Client: A lysine on one of the target's helices sits amid the antibody's light-chain loops. The target is a type II secretion system chaperone protein, possibly just one domain: MTQIYDASPKELAAMAQRYLRDGILSRATYCYERLMYLGCLRRTGYLRLALVYTKQGKDNAAERVLNRYRAIYKY

The starting antibody Fv is: VH: EVQLVESGGGLVQPGGSLRLSCAASGFTFDDYAMNWVRQAPGKGLEWVANIWSLIDVDYYVDSVRGRFTISRDNAKNSLYLQMNSLRAEDTAVYYCARDLGPIPDLLFLFLGYWGQGTLVTVSS VL: DIQMTQSPSTLSASVGDRVTITCRASQSIFSNLAWYQQKPRKAPKLLIYKASTLESGVPSRFSGSGSGTEFTLTISSLQPDDFATYYCQQSSSQLYTFGGGTKVEIK

Structure prediction before any mutation:
């Protein structure tokens, strides 16, 4: 927990991708949400966060993130 | 109607290379993740790799990582699998498969449509 | 890797029987489980996704249940068309894995 809390945006992105690959969805969620809060979530990161929410059955959260993605990137 | 047609299978010696193709039609190819799944003769299904256009990510089963490369050409509605350093255990029918729905429909993650398969035999 | 343990590996049954196939995941996969039917020399066919949702065109005698680590496919009254091999598959991780399969044979 402490290492995730202190992680840089670059470290958070790498950790998120590893957690998502391995199906550790709660930790992937934390990393992507932290990146979004910091203003450091990139274009594909929004889609990965939506994927992570969808895998957890959090459909409303996935839709909110997809709507934010569409608004930013006019998709 | 959704159609997926694999080609490029055949007999190849150990250490050789082969390139599989999957021609897709009947849907907006760009919107979907595409997958390769294989089945050794008399054995179960094994997922091999996928490629996600919108997420810009591809994943591989560990046994093929570094030897196989999944790719796609969205202009040609085609999916590819480049197989290098082939081994006898790579002998299988290879299926092209599409997710049930695109990412925006929240129906991805499930292999809704499959091609007929193409046989790859790796033997001396 | 998330390992999927499917049981039984082979099952003998008669037309009209209730058939139950189980699949266990090595870690929670939430409801990210699909069931596929495969007949000899044919591609697999999706039956059930999200653990319990029937794919379009699939007969209502098929049902799926479970979440987390334990999942069940049930055929309420086995028909001649249902003699096939069934696979579960998880998509909770990005490294999808299948169960070993269950061959349903005529008794």
């Amino acid at each position: 927990m402490t290492q995730i809390y202190d992680a840089s945006p670059k470290e958070l992105a790498a950790m998120a991708q590893r957690y998502l690959r391995d199906g550790i969805l709660s930790r992937a969620t934390y990393c992507y949400e932290r990146l979004m809060y910091l203003g450091c979530l990139r274009r594909t990161g929004y889609l990965r966060l939506a994927l992570v929410y969808t895998k957890q059955g959090k459909d409303n959260a996935a839709e909110r993130v997809l709507n934010r993605y569409r608004a930013i990137y006019k998709y | 109607e959704v159609q997926l047609v694999e080609s490029g299978g055949g007999l190849v010696q150990p250490g050789g290379s082969l390139r599989l193709s999957c021609a897709a039609s009947g849907f907006t190819f760009d919107d979907y993740a595409m997958n390769w799944v294989r089945q050794a003769p008399g054995k179960g299904l094994e997922w091999v790799a996928n490629i996600w256009s919108l997420i810009d990510v591809d994943y591989y089963v560990d046994s093929v990582r570094g030897r196989f490369t999944i790719s796609r050409d969205n202009a040609k509605n085609s999916l590819y699998l480049q197989m290098n350093s082939l081994r006898a255990e790579d002998t299988a029918v290879y299926y092209c498969a599409r997710d049930l729905g695109p990412i925006p429909d929240l129906l991805f993650l499930f292999l809704g449509y499959w091609g007929q398969g193409t046989l790859v035999t790796v033997s001396s | 890797d998330i390992q999927m343990t499917q049981s039984p590996s082979t099952l003998s049954a008669s037309v009209g029987d209730r058939v139950t196939i189980t699949c266990r995941a090595s870690q929670s996969i939430f409801s990210n489980l699909a069931w596929y039917q495969q007949k000899p020399r044919k591609a697999p066919k999706l039956l059930i996704y999200k653990a319990s949702t029937l794919e379009s065109g699939v007969p209502s005698r098929f049902s799926g249940s479970g979440s987390g680590t334990e999942f069940t496919l049930t055929i309420s009254s086995l028909q001649p068309d249902d003699f096939a091999t069934y696979y579960c598959q998880q998509s909770s991780s990005q490294l999808y894995t299948f169960g070993g399969g269950t061959k349903v044979e005529i008794k």

How do they meet?

Consultant: Every structure and outcome here is a computed prediction, not an assay result. H: and L: mark the heavy and light chains, each numbered sequentially, and unprefixed residues are the target's. That lysine, Lys55, hydrogen-bonds to L:Asn32, L:Gln94 and the backbones of L:Ser91 and L:Ser92. H:Trp52, H:Phe108 and H:Leu109 surround Leu51, while H:Tyr59, L:Gln94 and L:Leu95 lie against Arg21.

Client: What does L:F30N/L:S92Y do?

Consultant: It brings a large predicted loss. L:Phe30 in CDR-L1 rests against Leu25 and Gln56, and L:Ser92 in CDR-L3 bonds to Lys55. Removing one ring and adding another beside the lysine leaves no reliable binding mode, and either change could be responsible.

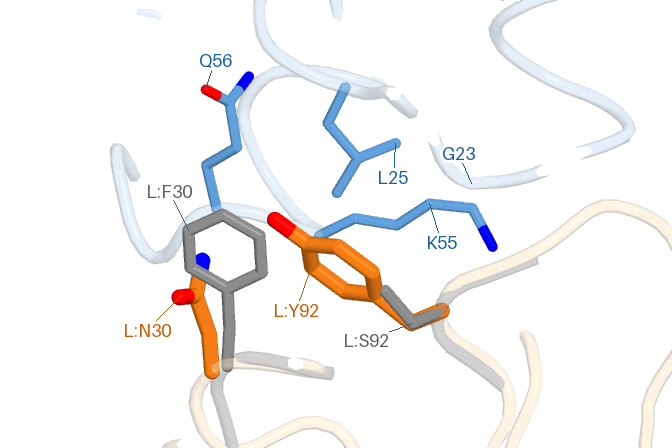
L:F30N/L:S92Y on the earlier pose near Leu25, Lys55 and Gln56, with old side chains gray, new ones orange and target residues blue. Only one of the repeated predictions is pictured each time, with dashes for its possible hydrogen bonds; the text follows the consensus of the predictions, so the two can differ.

Client: And H:L107F/L:F30Y?

Consultant: This variant is a better predicted binder and becomes the working design. In CDR-H3, H:Leu107 has no lasting contact, whereas phenylalanine reaches Ala50 and Leu51. L:Tyr30 keeps the ring against Leu25 and Gln56. Extra hydrophobic contact plausibly helps, but the two mutations' contributions cannot be separated.

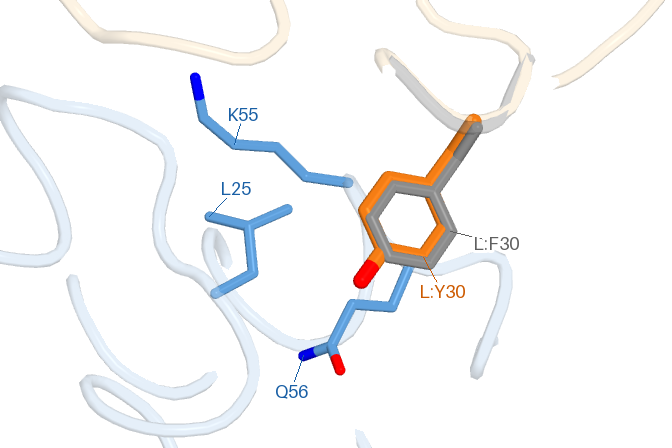
L:F30Y with Leu25, Lys55 and Gln56.

Client: What about L:S93V/L:L95I?

Consultant: The predicted effect is strongly negative. In CDR-L3, L:Ser93 touches Asp22 and bonds to Lys55 through its backbone, while L:Leu95 meets Arg21. The variant has no dependable placement. Both replacements branch close to the backbone, which may strain this loop.

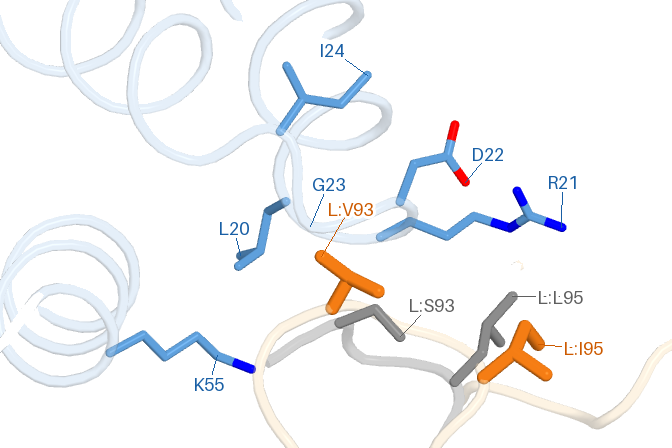
L:S93V/L:L95I on the earlier pose, near Arg21, Asp22 and Lys55.

Client: How does H:D56H/L:Y30Q fare?

Consultant: It is a much poorer predicted binder. Position H:56 in CDR-H2 merely trades a glancing contact with Thr44 for one with Arg48. L:Gln30 only grazes Leu25 and Lys55, where tyrosine lies firmly against Leu25 and Gln56, and H:Phe107 leaves Ala50. Losing the ring seems the likelier cause.

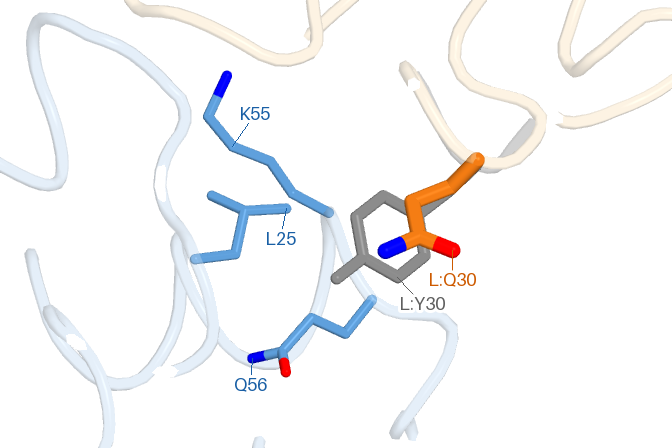
L:Y30Q with Leu25, Lys55 and Gln56.

Client: Suppose we take L:Q27T/L:Y30E?

Consultant: That is predicted to be deleterious. Threonine gives up L:Gln27's faint contact with Asp22 and Gly23, and L:Glu30 just brushes Gln56. A carboxylate is probably a poor partner for Leu25. H:Ile103 reaches Leu47, but H:Phe107 and H:Leu109 both let go of Leu51.

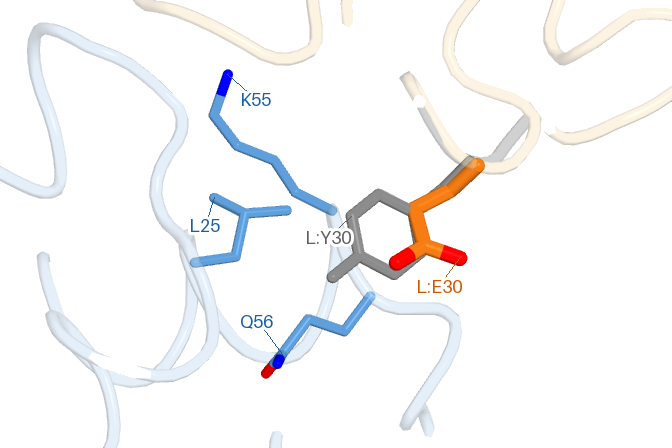
L:Y30E with Leu25, Lys55 and Gln56.

Client: What happens with L:N32Q?

Consultant: It gives a predicted loss. The longer amide in CDR-L1 still touches Lys55 but loses asparagine's hydrogen bond to that residue's backbone. The bonds from L:Ser91 and L:Ser92 vanish too, despite a new salt bridge between L:Lys50 and Asp59. One extra methylene apparently upsets the network.

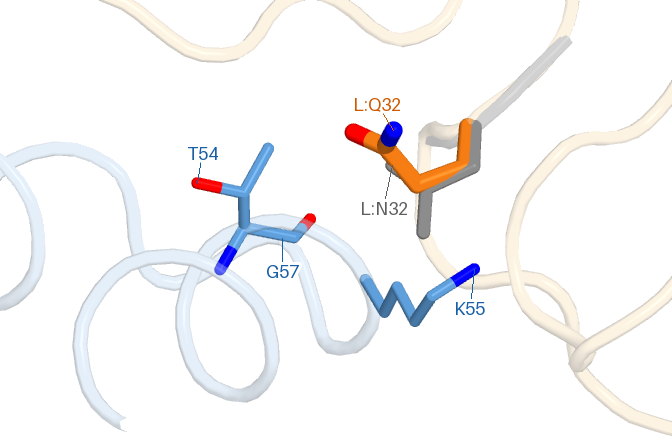
L:N32Q with Thr54, Lys55 and Gly57, the old binder laid onto the new pose.

Client: And L:S91K?

Consultant: The predicted loss is large. This CDR-L3 position keeps its backbone bond to Lys55, and L:Lys50 pairs with Asp59, but H:Phe107 loses Ala50 and Leu51, and H:Leu109 loses Leu51. A long, charged side chain may disturb how the neighboring loops sit.

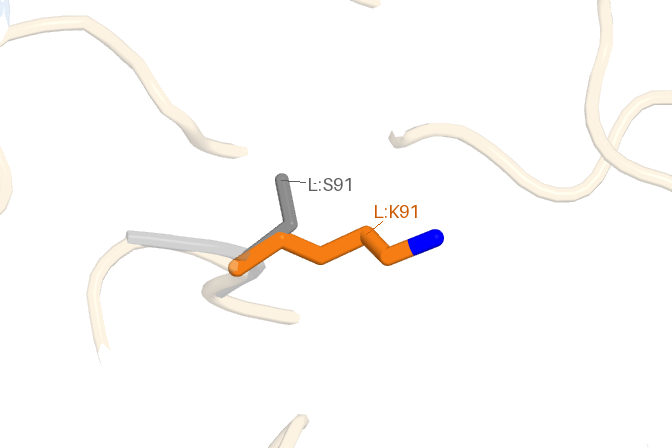
L:S91K, the old binder laid onto the new pose, with no target residue close enough to draw.

Client: What does H:I103A change?

Consultant: It is predicted to be neutral, so the working design stays. Neither side chain at this CDR-H3 position contacts the target consistently, so trimming it probably costs little. Neighboring H:Pro104 settles against Leu66 without evident benefit.

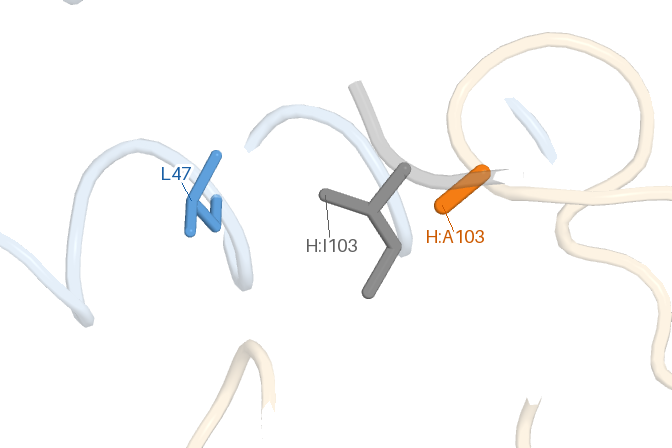
H:I103A with Leu47.

Client: How about L:N32D/L:S92E?

Consultant: The predicted effect is sharply negative. Both original residues bond to Lys55, and the variant has no trustworthy pose. Acids near a lysine might look attractive, but L:Asn32 bonds to its backbone, and aspartate lacks the amide's hydrogen-bond donor. Burying two charges could also be costly.

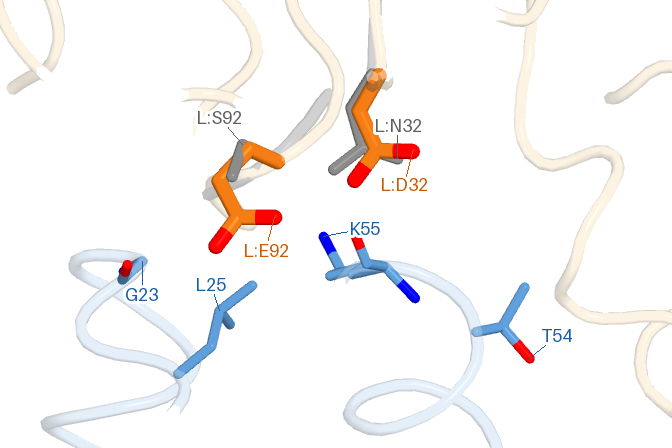
L:N32D/L:S92E on the earlier pose, near Leu25, Thr54 and Lys55.

Client: What comes of H:F107L/L:Y30L?

Consultant: A far poorer predicted binder. H:Leu107 cannot keep the contacts with Ala50 and Leu51, and L:Leu30 holds Gln56 but not Leu25. The antibody shifts, picking up Leu47 and Leu66 while L:Asn32 releases Lys55. The starting design also has H:Leu107, so that suggests leucine is a weak substitute for the ring at L:30.

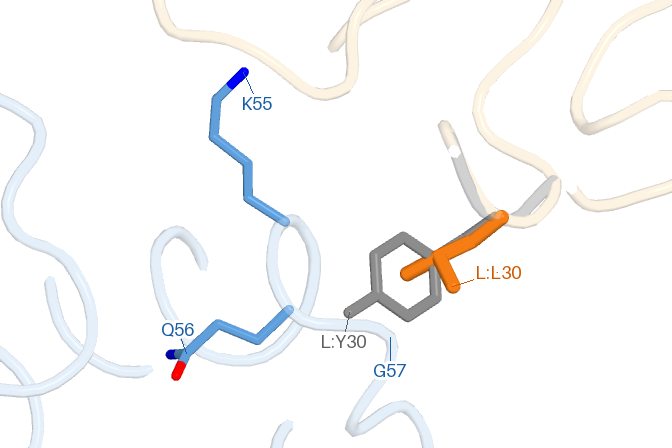
L:Y30L with Lys55, Gln56 and Gly57, the old binder laid onto the new pose.

Client: And L:N32Y/L:S93D?

Consultant: This pair is predicted to be strongly deleterious. L:Tyr32 bonds to Asp59 and the Thr54 backbone in place of Lys55, while L:Asp93 keeps the backbone bond to Lys55 but leaves Asp22, perhaps through charge repulsion. The antibody repositions, and H:Phe107 and H:Leu109 come off Leu51. The new hydrogen bonds apparently do not compensate.

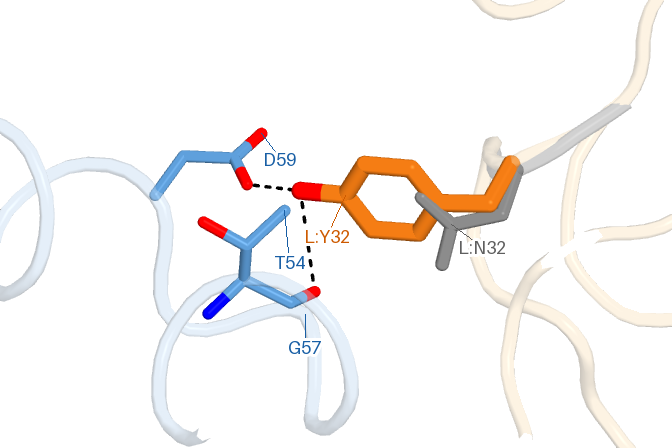
L:N32Y with Thr54, Gly57 and Asp59, the old binder laid onto the new pose.

Client: What about H:I55L?

Consultant: It yields a predicted gain and joins the working design. Like isoleucine, leucine at this CDR-H2 position lies against Leu47 and Arg48, and it restores a backbone hydrogen bond to Arg48 seen in the starting design. Moving the branch outward may let the loop seat better, although H:Phe107 loses touch with Leu51.

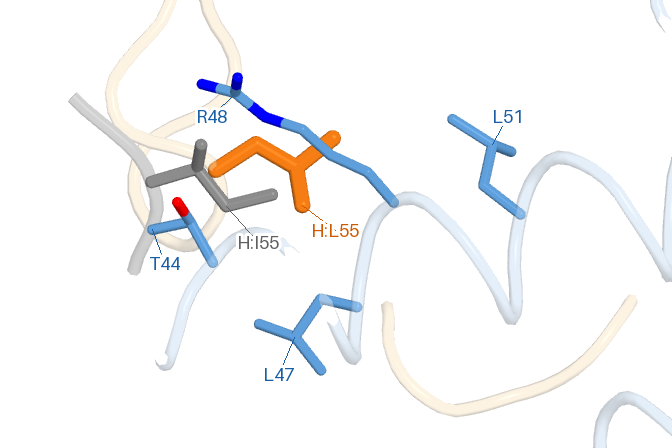
H:I55L with Thr44, Leu47, Arg48 and Leu51.

Client: How does L:S93P do?

Consultant: Its predicted effect is heavily negative. Serine sits against Asp22, and with proline no convincing complex emerges. Proline restricts the backbone and removes its NH, which could distort the stretch of CDR-L3 that holds Arg21 and Lys55.

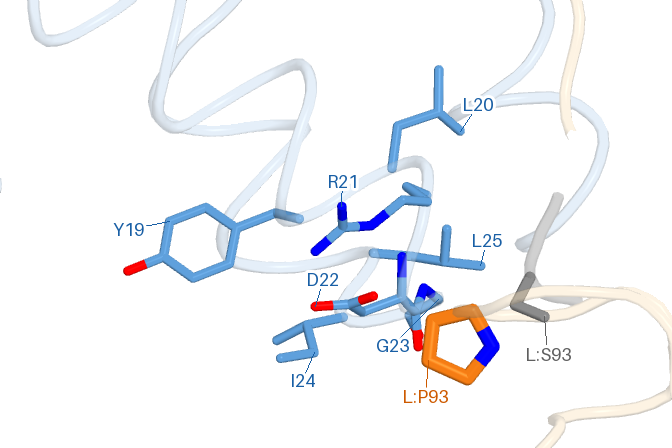
L:S93P on the earlier pose, near Arg21, Asp22 and Gly23.

Client: And H:P104V/L:S91T?

Consultant: The variant is a poorer predicted binder. In CDR-H3, proline only skims Leu66 and Arg70, whereas valine makes a backbone bond to Arg70 and touches Tyr75. L:Thr91 keeps its backbone bond to Lys55, but H:Leu109 and L:Gln94 lose their hold on that lysine. Those central losses seem to outweigh the additions at the edge.

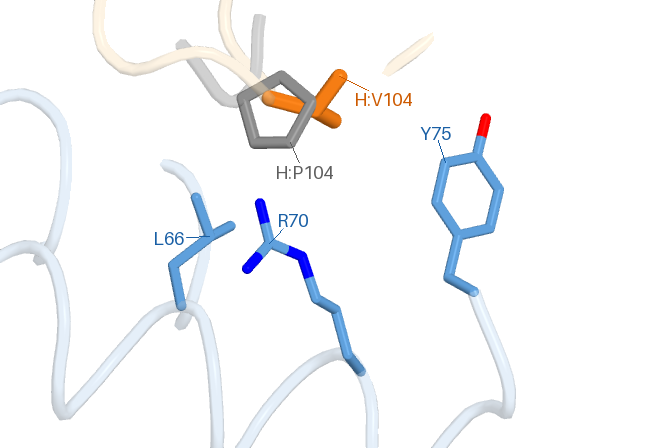
H:P104V with Leu66, Arg70 and Tyr75.

Client: What does L:Y96E do?

Consultant: It is predicted to be deleterious. Neither residue at this CDR-L3 position has a persistent target contact, so direct contacts do not explain it. Elsewhere, H:Leu55 gains Leu51, but L:Tyr30 slips off Leu25 and L:Asn32 no longer lies against Lys55. The tyrosine may support the loops from behind.

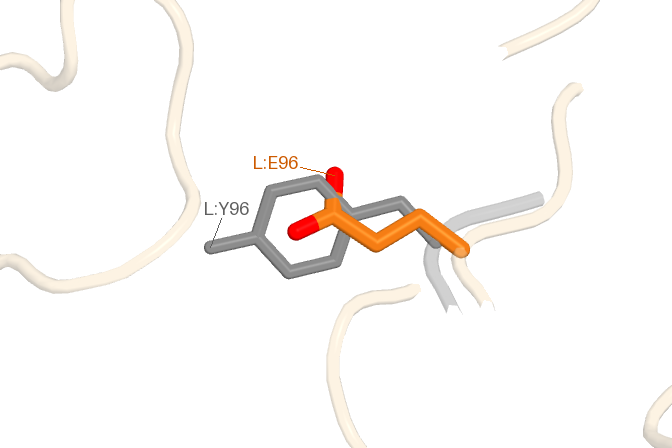
L:Y96E, the old binder laid onto the new pose, with no target residue near enough to show.

Client: And H:F108L/L:Q94N?

Consultant: Predicted binding is essentially unchanged, and neither mutation is kept. H:Leu108 in CDR-H3 loses Leu51. The shorter L:Asn94 in CDR-L3 drops the bond to Lys55 but bonds to the backbones of Leu20 and Arg21. As the antibody shifts, H:Leu55 reaches Leu51 and H:Asp56 bonds to Arg48, which may offset the losses.

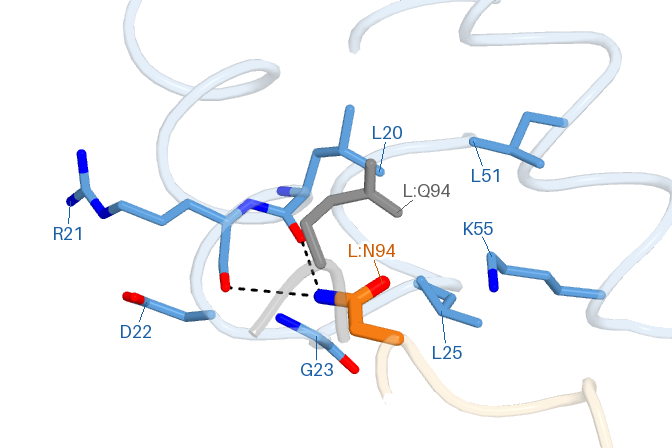
L:Q94N with Leu20, Arg21, Leu51 and Lys55.

Client: Which design comes out best?

Consultant: The one carrying H:I55L/H:L107F/L:F30Y. It is a far better predicted binder than the start, with moderate confidence in its modelled interface: VH: EVQLVESGGGLVQPGGSLRLSCAASGFTFDDYAMNWVRQAPGKGLEWVANIWSLLDVDYYVDSVRGRFTISRDNAKNSLYLQMNSLRAEDTAVYYCARDLGPIPDLFFLFLGYWGQGTLVTVSS VL: DIQMTQSPSTLSASVGDRVTITCRASQSIYSNLAWYQQKPRKAPKLLIYKASTLESGVPSRFSGSGSGTEFTLTISSLQPDDFATYYCQQSSSQLYTFGGGTKVEIK

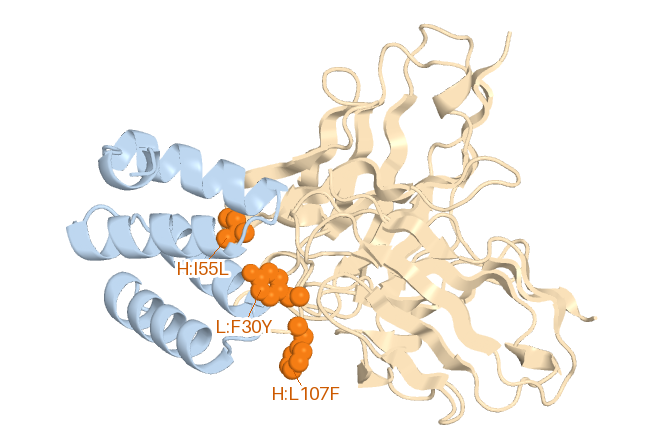
The final complex, with the target pale blue, the binder pale orange and side chains that differ from the start as orange spheres.

Client: So what does this target want from a binder?

Consultant: The predictions favor surrounding Lys55 with small, neutral polar residues: asparagine at L:32 and serines at L:91 and L:92. Serine at L:93 suits the contact with Asp22, while H:Tyr59, L:Gln94 and L:Leu95 cover Arg21. Leu25 and Gln56 appear to prefer an aromatic ring at L:30. Leu51 is covered by the large hydrophobic H:Trp52, H:Phe108 and H:Leu109, and leucine at H:55 suits Leu47 and Arg48. H:Phe107 belongs to a favorable pair, but its contacts do not persist, so its own role is uncertain.

The predictions disfavor lengthening L:Asn32, putting lysine at L:91 or proline at L:93, and replacing L:Tyr96 with glutamate. Pairs that add bulk or acids around Lys55, or remove the ring at L:30, also fare poorly. Contacts gained at the edges generally fail to repay those lost at Lys55 and Leu51.